Mutations in an antibody Fv against a bacterial bAvd-like domain

The binder covers a mostly helical surface of a bacterial bAvd-like domain-containing protein, together with a short adjoining loop. Aromatic and aliphatic side chains lie here among acidic and basic ones.

Target sequence: MNYQRLPIWQQANRLLFELEISVKQFSRYHKYSVGLELRQTVLRLCKAIHRAFTRKNSKIKCIQHVVELIDDLKFQLQLTKELKAFKNFAQYEQLAELVVSLGKQAGGWFKQAKAEVNKVKLSVNLN

Starting Fv: VH: QVQLQESGPGLVKPSETLSLTCTVSGFSDGPYLRHWVRQAPGKGLEWLGVIIYEDFIFYNTPFTSRLTISVDTSKNQFSLKLSSVTAADTAVYYCARGSIFEGPHWGQGTLVTVSS VL: EIVLTQSPDFQSVTPKEKVTITCRASQSVDDNLHWYQQKPDQSPKLLIKHATTLESGIPSRFSGSGSGTDFTLTINSLEAEDAATYYCQQNYESSRTFGQGTKLEIK

Structure prediction before any mutation:
């Protein structure tokens, strides 16, 4: 299965493009400070999703790292909004909607991965 | 098809709390923007607030001290509570839901009258 | 608070004519302005988003223009079913506001 077809990857990629558009409109002061931090966190998120898909060992830890990066993004977006770096509220609202959506998807993925580990654990114990 | 329906008491006494629930039917799970909007008789539309989940809630400025919006995803519902009501809060109350992927769906509205 | 002022408040119009409704914002809202239609005893319906973008399923006789502070909703060749109240709405600030509305009636 190609990781590029995963809903969570497509949503993260959408977030990357929309964030680039928004950060282009930041003042110079914010663009290379909080704007740079946001962009770096989204790039790390994309890499973490790829690793969580491809790794067979430590998959739950990799997905947990994806969840942690999404939580970091929620916090960074809130701080960026409070610093008034966004051109308008609609830009912040759109990015927040994407990040919340990613959190829901990552939470579901984490639950699925934990359920698969528990299924293997139960079958071993029945022996 | 997604359908929204407001429910709650049609009559509320002054100084009490107006409480409404919007029930969403159809395929509806997701991080939608969930709005409350009201319209006093013969007047225009007034936006009250929006919620995605507990992570993202915004209220219209005049209502920040009196308004609570919440969501219960297990019941496909979201709710409005408006405290300390007066006759000025008499209106048709609408719920609406949308996202960046699809346009908004509106409930039919429910009249709430604030009267002794 | 961003105040949206519509003109006119009321207009009586003849079918097949072109109708223009304006919305003026008290400060720039960029293109974060949207148009709604509300028919009697119905919930509002989104027509135009982001000043100029026609919502899916809305007839092409509706169009929007403007940016910043001055916006226009145009109905080319009015149909009888277009009798309604029209509202502009901004989400430039977290507190969304609507214009006071423009009621269109058929002559």
């Amino acid at each position: 299965m190609n990781y590029q077809r995963l809903p969570i990857w497509q949503q993260a990629n959408r977030l990357l493009f929309e964030l680039e558009i928004s950060v282009k409109q930041f003042s110079r002061y914010h663009k290379y400070s909080v704007g740079l931090e946001l962009r770096q966190t989204v790039l790390r998120l994309c890499k973490a999703i790829h690793r969580a898909f491809t790794r067979k060992n430590s998959k739950i830890k990799c997905i947990q790292h994806v969840v942690e990066l999404i939580d970091d993004l929620k916090f960074q977006l809130q701080l960026t909004k409070e610093l008034k770096a966004f051109k308008n509220f609609a830009q912040y609202e759109q990015l927040a909607e994407l990040v919340v959506s990613l959190g829901k998807q990552a939470g579901g993925w984490f639950k699925q991965a934990k359920a698969e580990v528990n299924k293997v654990k139960l079958s071993v114990n029945l022996n | 098809q997604v359908q929204l329906q407001e429910s709650g008491p049609g009559l509320v006494k002054p100084s009490e709390t107006l409480s409404l629930t919007c029930t969403v039917s159809g395929f509806s799970d997701g991080p939608y923007l969930r709005h409350w909007v009201r319209q006093a008789p013969g007047k225009g539309l007034e936006w009250l607030g929006v919620i995605i989940y507990e992570d993202f809630i915004f209220y219209n400025t005049p209502f920040t001290s009196r308004l609570t919006i919440s969501v219960d995803t297990s019941k496909n519902q979201f709710s409005l509570k408006l405290s300390s009501v007066t006759a000025a809060d008499t209106a048709v109350y609408y719920c609406a839901r949308g996202s960046i992927f699809e346009g908004p769906h509106w409930g039919q509205g429910t009249l709430v009258t604030v009267s002794s | 608070e961003i105040v949206l002022t519509q003109s006119p408040d009321f207009q009586s119009v003849t079918p097949k004519e072109k109708v223009t409704i304006t919305c003026r914002a008290s400060q720039s809202v960029d293109d974060n302005l949207h148009w709604y239609q509300q028919k009697p005893d119905q919930s509002p319906k989104l027509l135009i988003k982001h000043a100029t973008t026609l919502e899916s399923g809305i007839p092409s006789r509706f169009s929007g223009s403007g940016s910043g502070t001055d916006f226009t909703l145009t109905i080319n060749s009015l149909e009888a079913e277009d009798a309604a109240t029209y509202y502009c709405q901004q989400n430039y600030e977290s507190s969304r506001t609507f214009g006071q509305g423009t009621k269109l009636e058929i002559k």

All structures and binding outcomes here are predictions, with no experimental measurements behind them. Binder residues carry H: for the heavy chain or L: for the light chain, and target residues have no prefix. Numbering runs sequentially along each chain and follows no antibody scheme. Each variant is made from and compared with the parent sequence, meaning the best design up to that point.

L:N91W puts a large indole in CDR-L3, where the asparagine only grazes F89, A90 and E93. The variant is predicted to bind far more weakly. It has no reliable modelled pose, but a plausible reason is that tryptophan needs more room than is available so close to the target.

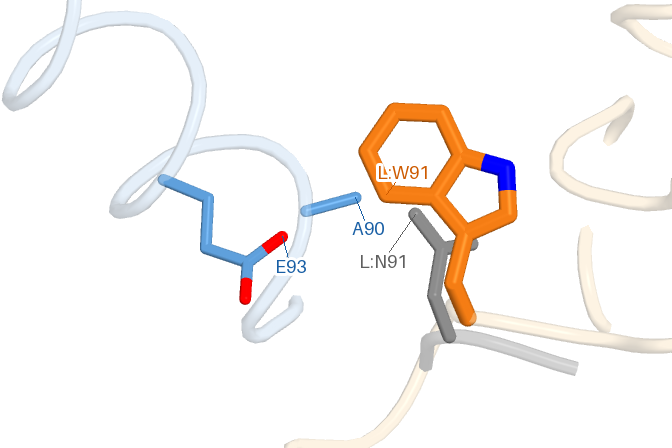
L:N91W near A90 and E93, with the old side chain in gray, the new one in orange and target residues in blue. Each close-up shows one of several predicted models, with close polar atoms joined by dashes; the text goes by what most predictions agree on, which may be fewer bonds.

L:D30G removes the CDR-L1 carboxylate that hydrogen-bonds to N88 in the target's loop. Predicted affinity decreases sharply. The new contacts are uncertain, though glycine cannot make a side-chain hydrogen bond and may also loosen the CDR.

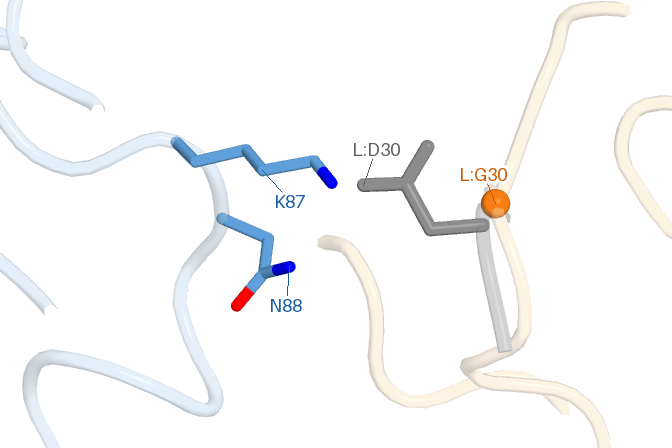
L:D30G beside target residues K87 and N88.

H:F101Q exchanges a CDR-H3 ring, lightly in contact with Q11 and R14, for a neutral amide. The calculation disfavors it and yields no dependable pose. Glutamine may be a poor partner for R14, offering neither much nonpolar surface nor an opposite charge.

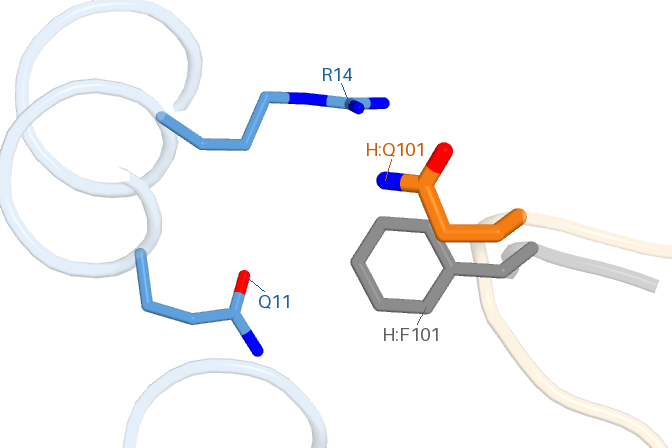
H:F101Q with Q11 and R14 of the target.

H:F101T replaces the same ring, at the edge of Q11 and R14, with a short, branched alcohol. This variant is predicted to bind worse, and its placement is also uncertain. Both results suggest that neutral polar groups do not make up for the phenylalanine, slight as its contacts are.

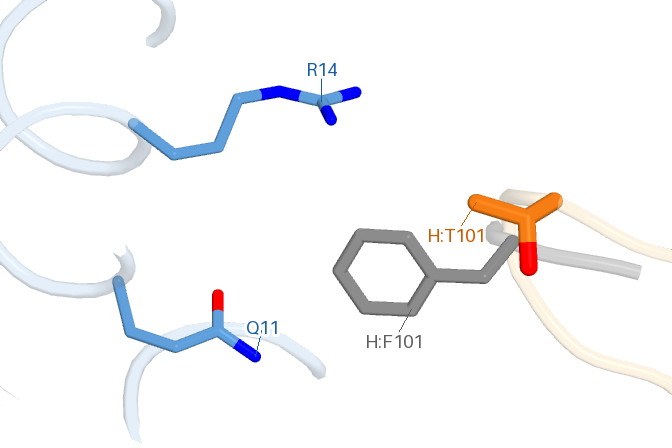
H:F101T with Q11 and R14 of the target.

H:L33Y enlarges a CDR-H1 residue that rests against E93 and E97. The mutation is predicted to be deleterious. No trustworthy contacts emerge, but the longer, rigid tyrosine may fit poorly against the helix carrying these glutamates.

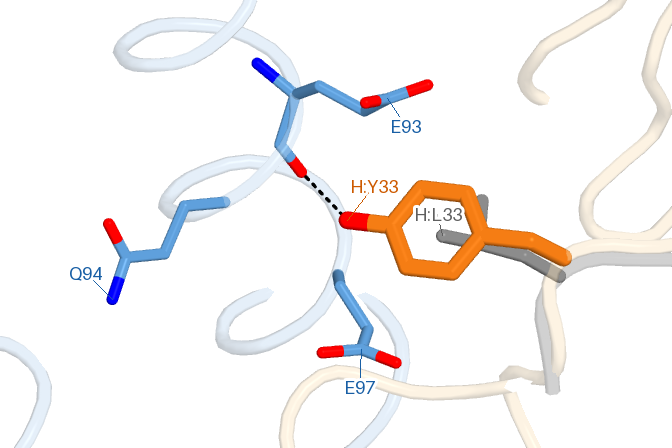
H:L33Y alongside E93, Q94 and E97.

L:S94W introduces tryptophan where a small CDR-L3 serine lies against F89. It is strongly disfavored by the calculation, which does not settle on a binding mode. An aromatic neighbor does not guarantee room for stacking, and the broad indole probably crowds this spot.

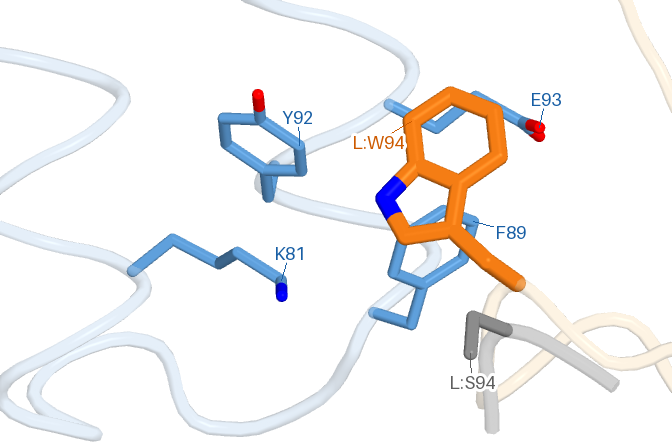
L:S94W laid onto the pose of the parent sequence, with K81, F89, Y92 and E93.

H:S99D adds a negative charge at a CDR-H3 position that just reaches E97. Predicted affinity decreases. The geometry is unresolved, but repulsion between the aspartate and E97 would be a natural explanation.

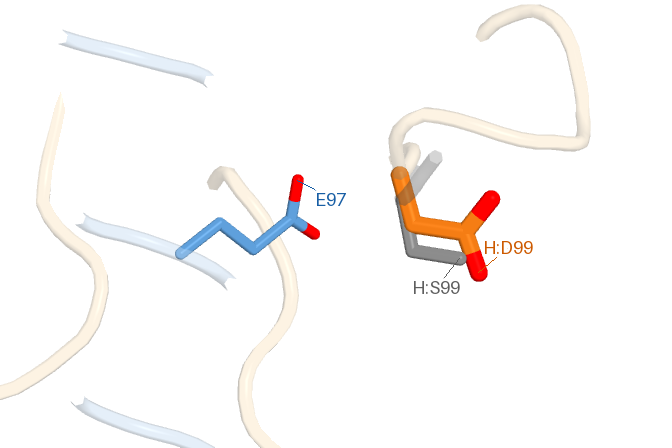
H:S99D near target residue E97.

L:R96N shortens and neutralizes the CDR-L3 arginine that forms a salt bridge with E93. The variant is predicted to bind more weakly. Although it cannot be placed reliably, the likely cost is the ion pair, since asparagine has neither the charge nor the reach of arginine.

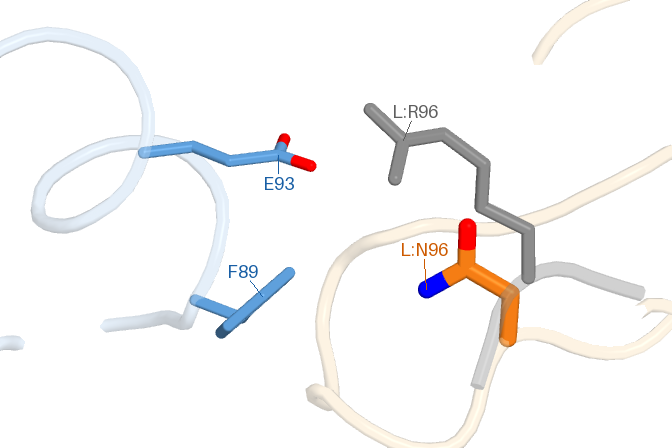
L:R96N with target residues F89 and E93.

H:F58D puts a carboxylate in place of the CDR-H2 ring nestled against K81, F89 and Y92. Predicted binding is far worse, with no well-defined pose. Aspartate could in principle pair with K81, but losing aromatic packing and bringing a charge next to two rings probably cost much more.

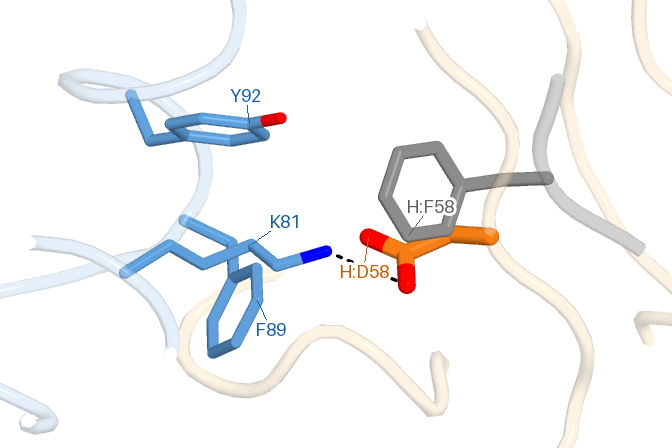
H:F58D among K81, F89 and Y92.

L:N32V swaps a CDR-L1 amide that skims N88 and A90 for a compact hydrophobic group. The variant is predicted to bind far more tightly and becomes the parent sequence. Valine sits against A90, while L:N91 gains a backbone-to-backbone hydrogen bond with A90 and a hydrogen bond to E93. The benefit may therefore be partly indirect, with valine letting CDR-L3 settle onto the target.

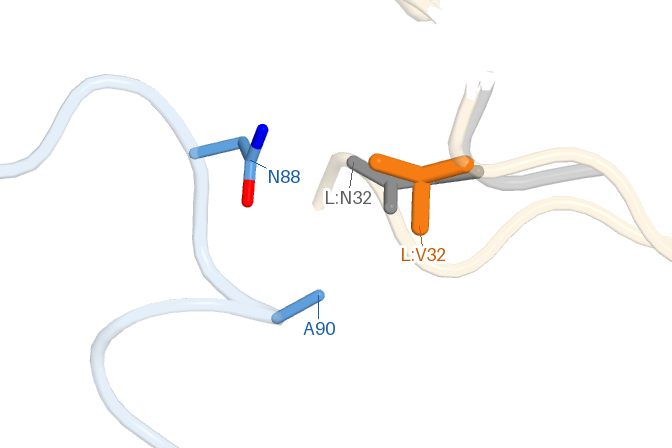
L:N32V beside N88 and A90.

H:Y53S trims a CDR-H2 tyrosine that, in the new parent sequence, leans on V100. Predicted affinity increases greatly, and the mutation is carried forward with L:N32V. Serine still touches V100. In CDR-H1, H:Y32 gains a backbone hydrogen bond to E97 and contact with E97 and S101. Meanwhile, the salt bridge from H:D29 to K104 is lost, as are the contacts of H:P31 with S101 and H:F56 with E93. Removing the ring may let the heavy-chain loops reseat, although this mixed exchange does not clearly explain so large a gain.

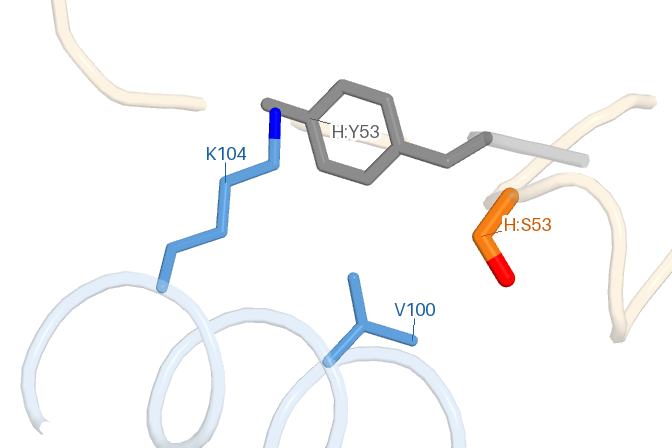
H:Y53S with target residues V100 and K104.

H:F101M substitutes a flexible thioether for the phenylalanine, which by now packs against R14 and L98. The mutation is predicted to be neutral and is not kept. Methionine retains the R14 contact and loses L98, suggesting that a nonpolar chain can serve here about as well as a ring.

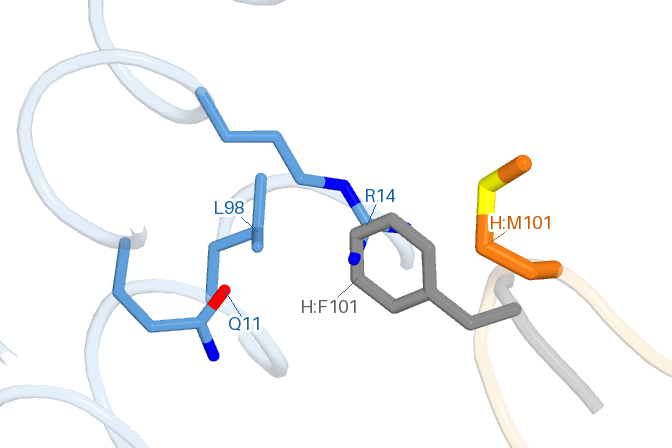
H:F101M near Q11, R14 and L98.

H:P31V/H:F101D changes two loops at once. The CDR-H1 proline has only a marginal contact with E97, while the CDR-H3 phenylalanine lies against R14 and L98. The pair is favored by the calculation, and both mutations join the parent sequence. H:V31 fits against V100, S101 and K104, and H:D101 forms a salt bridge with R14. H:D29 regains its salt bridge to K104, the H:G30 backbone hydrogen-bonds to the same lysine, and H:I100 gains packing against E97. H:Y32 gives up its contacts with E97 and S101.

Replacing proline may free CDR-H1 to approach K104, and aspartate offers R14 the charge that glutamine and threonine lack. Neither mutation is tested alone, so the gain cannot be assigned to either.

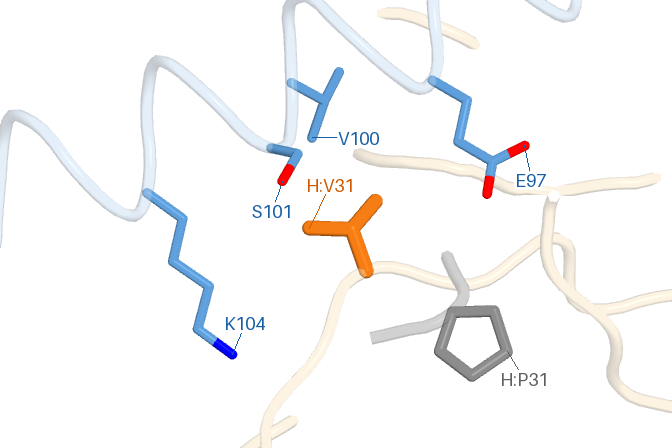
H:P31V with E97, V100, S101 and K104.

H:L33Q places an amide where leucine contacts E93 and E97. Predicted affinity is essentially unchanged, so leucine stays. Glutamine keeps the packing against E93 and hydrogen-bonds to E97, a bond that may only repay the cost of shedding water. Together with the tyrosine result, this suggests that shape matters more than polarity here.

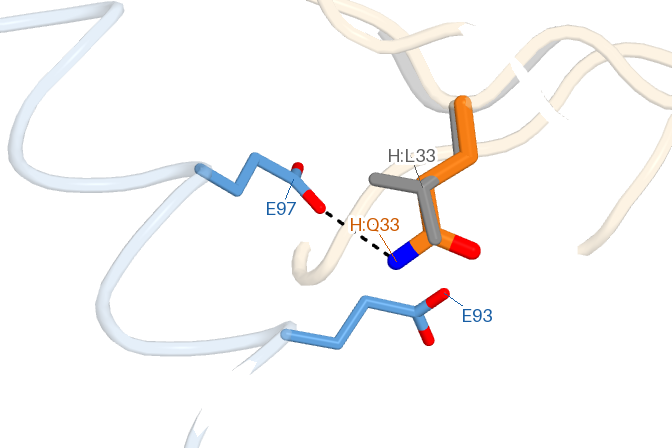
H:L33Q alongside E93 and E97.

L:S94K brings a long, positively charged side chain to the position where serine touches F89. The calculation shows no real preference, and the parent sequence is retained. Lysine also lies against F89. Unlike tryptophan, it can presumably bend away toward solvent.

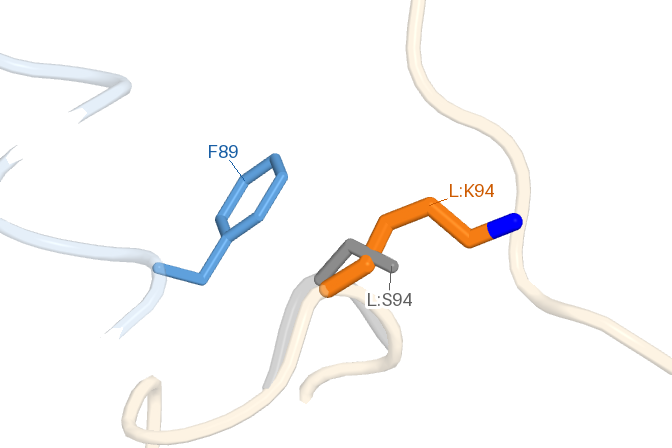
L:S94K next to target residue F89.

L:Y92W replaces a CDR-L3 tyrosine that hydrogen-bonds to the K87 backbone, rests on N88 and makes a backbone-to-backbone hydrogen bond with F89. The variant is predicted to bind about equally well and is not carried forward. Tryptophan preserves the F89 bond and packs against K87 and N88, so the added surface may offset the lost hydrogen bond to K87.

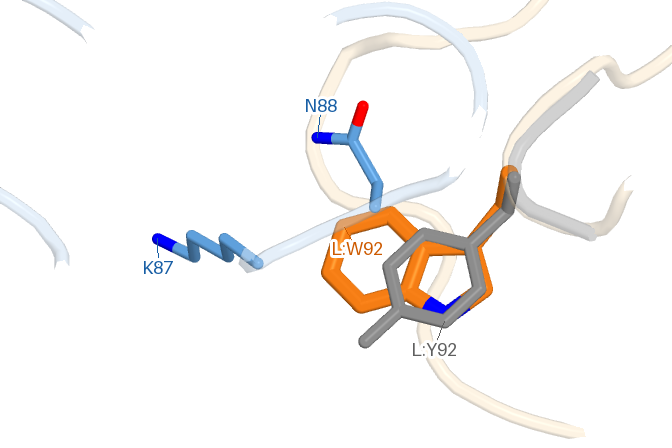
L:Y92W beside K87 and N88.

The best design is H:P31V/H:Y53S/H:F101D/L:N32V. It is predicted to bind far better than the starting Fv, and its interface is modelled with confidence.

Final Fv: VH: QVQLQESGPGLVKPSETLSLTCTVSGFSDGVYLRHWVRQAPGKGLEWLGVIISEDFIFYNTPFTSRLTISVDTSKNQFSLKLSSVTAADTAVYYCARGSIDEGPHWGQGTLVTVSS VL: EIVLTQSPDFQSVTPKEKVTITCRASQSVDDVLHWYQQKPDQSPKLLIKHATTLESGIPSRFSGSGSGTDFTLTINSLEAEDAATYYCQQNYESSRTFGQGTKLEIK

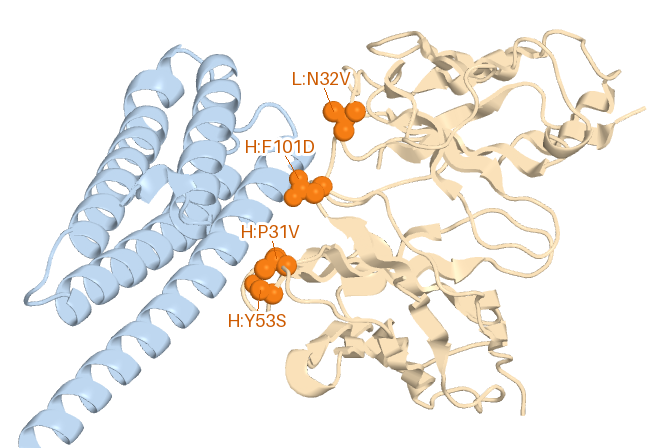
The whole final complex, with the target in pale blue, the binder in pale orange and side chains that differ from the start as orange spheres.

Against this target, the predictions favor hydrophobic packing on the helices, supported by matched charges. In the final model, the aromatic H:F58 covers F89 and Y92, and H:F56 spans K74, Q78, Y92, A96 and V100. H:V31, H:I52 and the small H:S53 gather around V100. H:I100 lies against R14, Q94, E97 and L98, while a medium-sized leucine or glutamine at H:33 suits E93 and E97. Aspartates meet the basic residues, pairing H:D29 with K104, H:D55 with K74, H:D101 with R14 and L:D30 with K87. L:R96 supplies the positive partner for E93.

Along the stretch from K87 to A90, the predictions favor backbone hydrogen bonds from L:N91 and L:Y92, with valine at L:32, even though its direct A90 contact does not persist in the final model. Tyrosine or tryptophan serves at L:92, and serine or lysine at L:94. The calculation disfavors large aromatics at L:91, L:94, H:33 and H:53, acids at H:58 and H:99, neutral polar residues at H:101, and removal of the charged side chains at L:30 and L:96.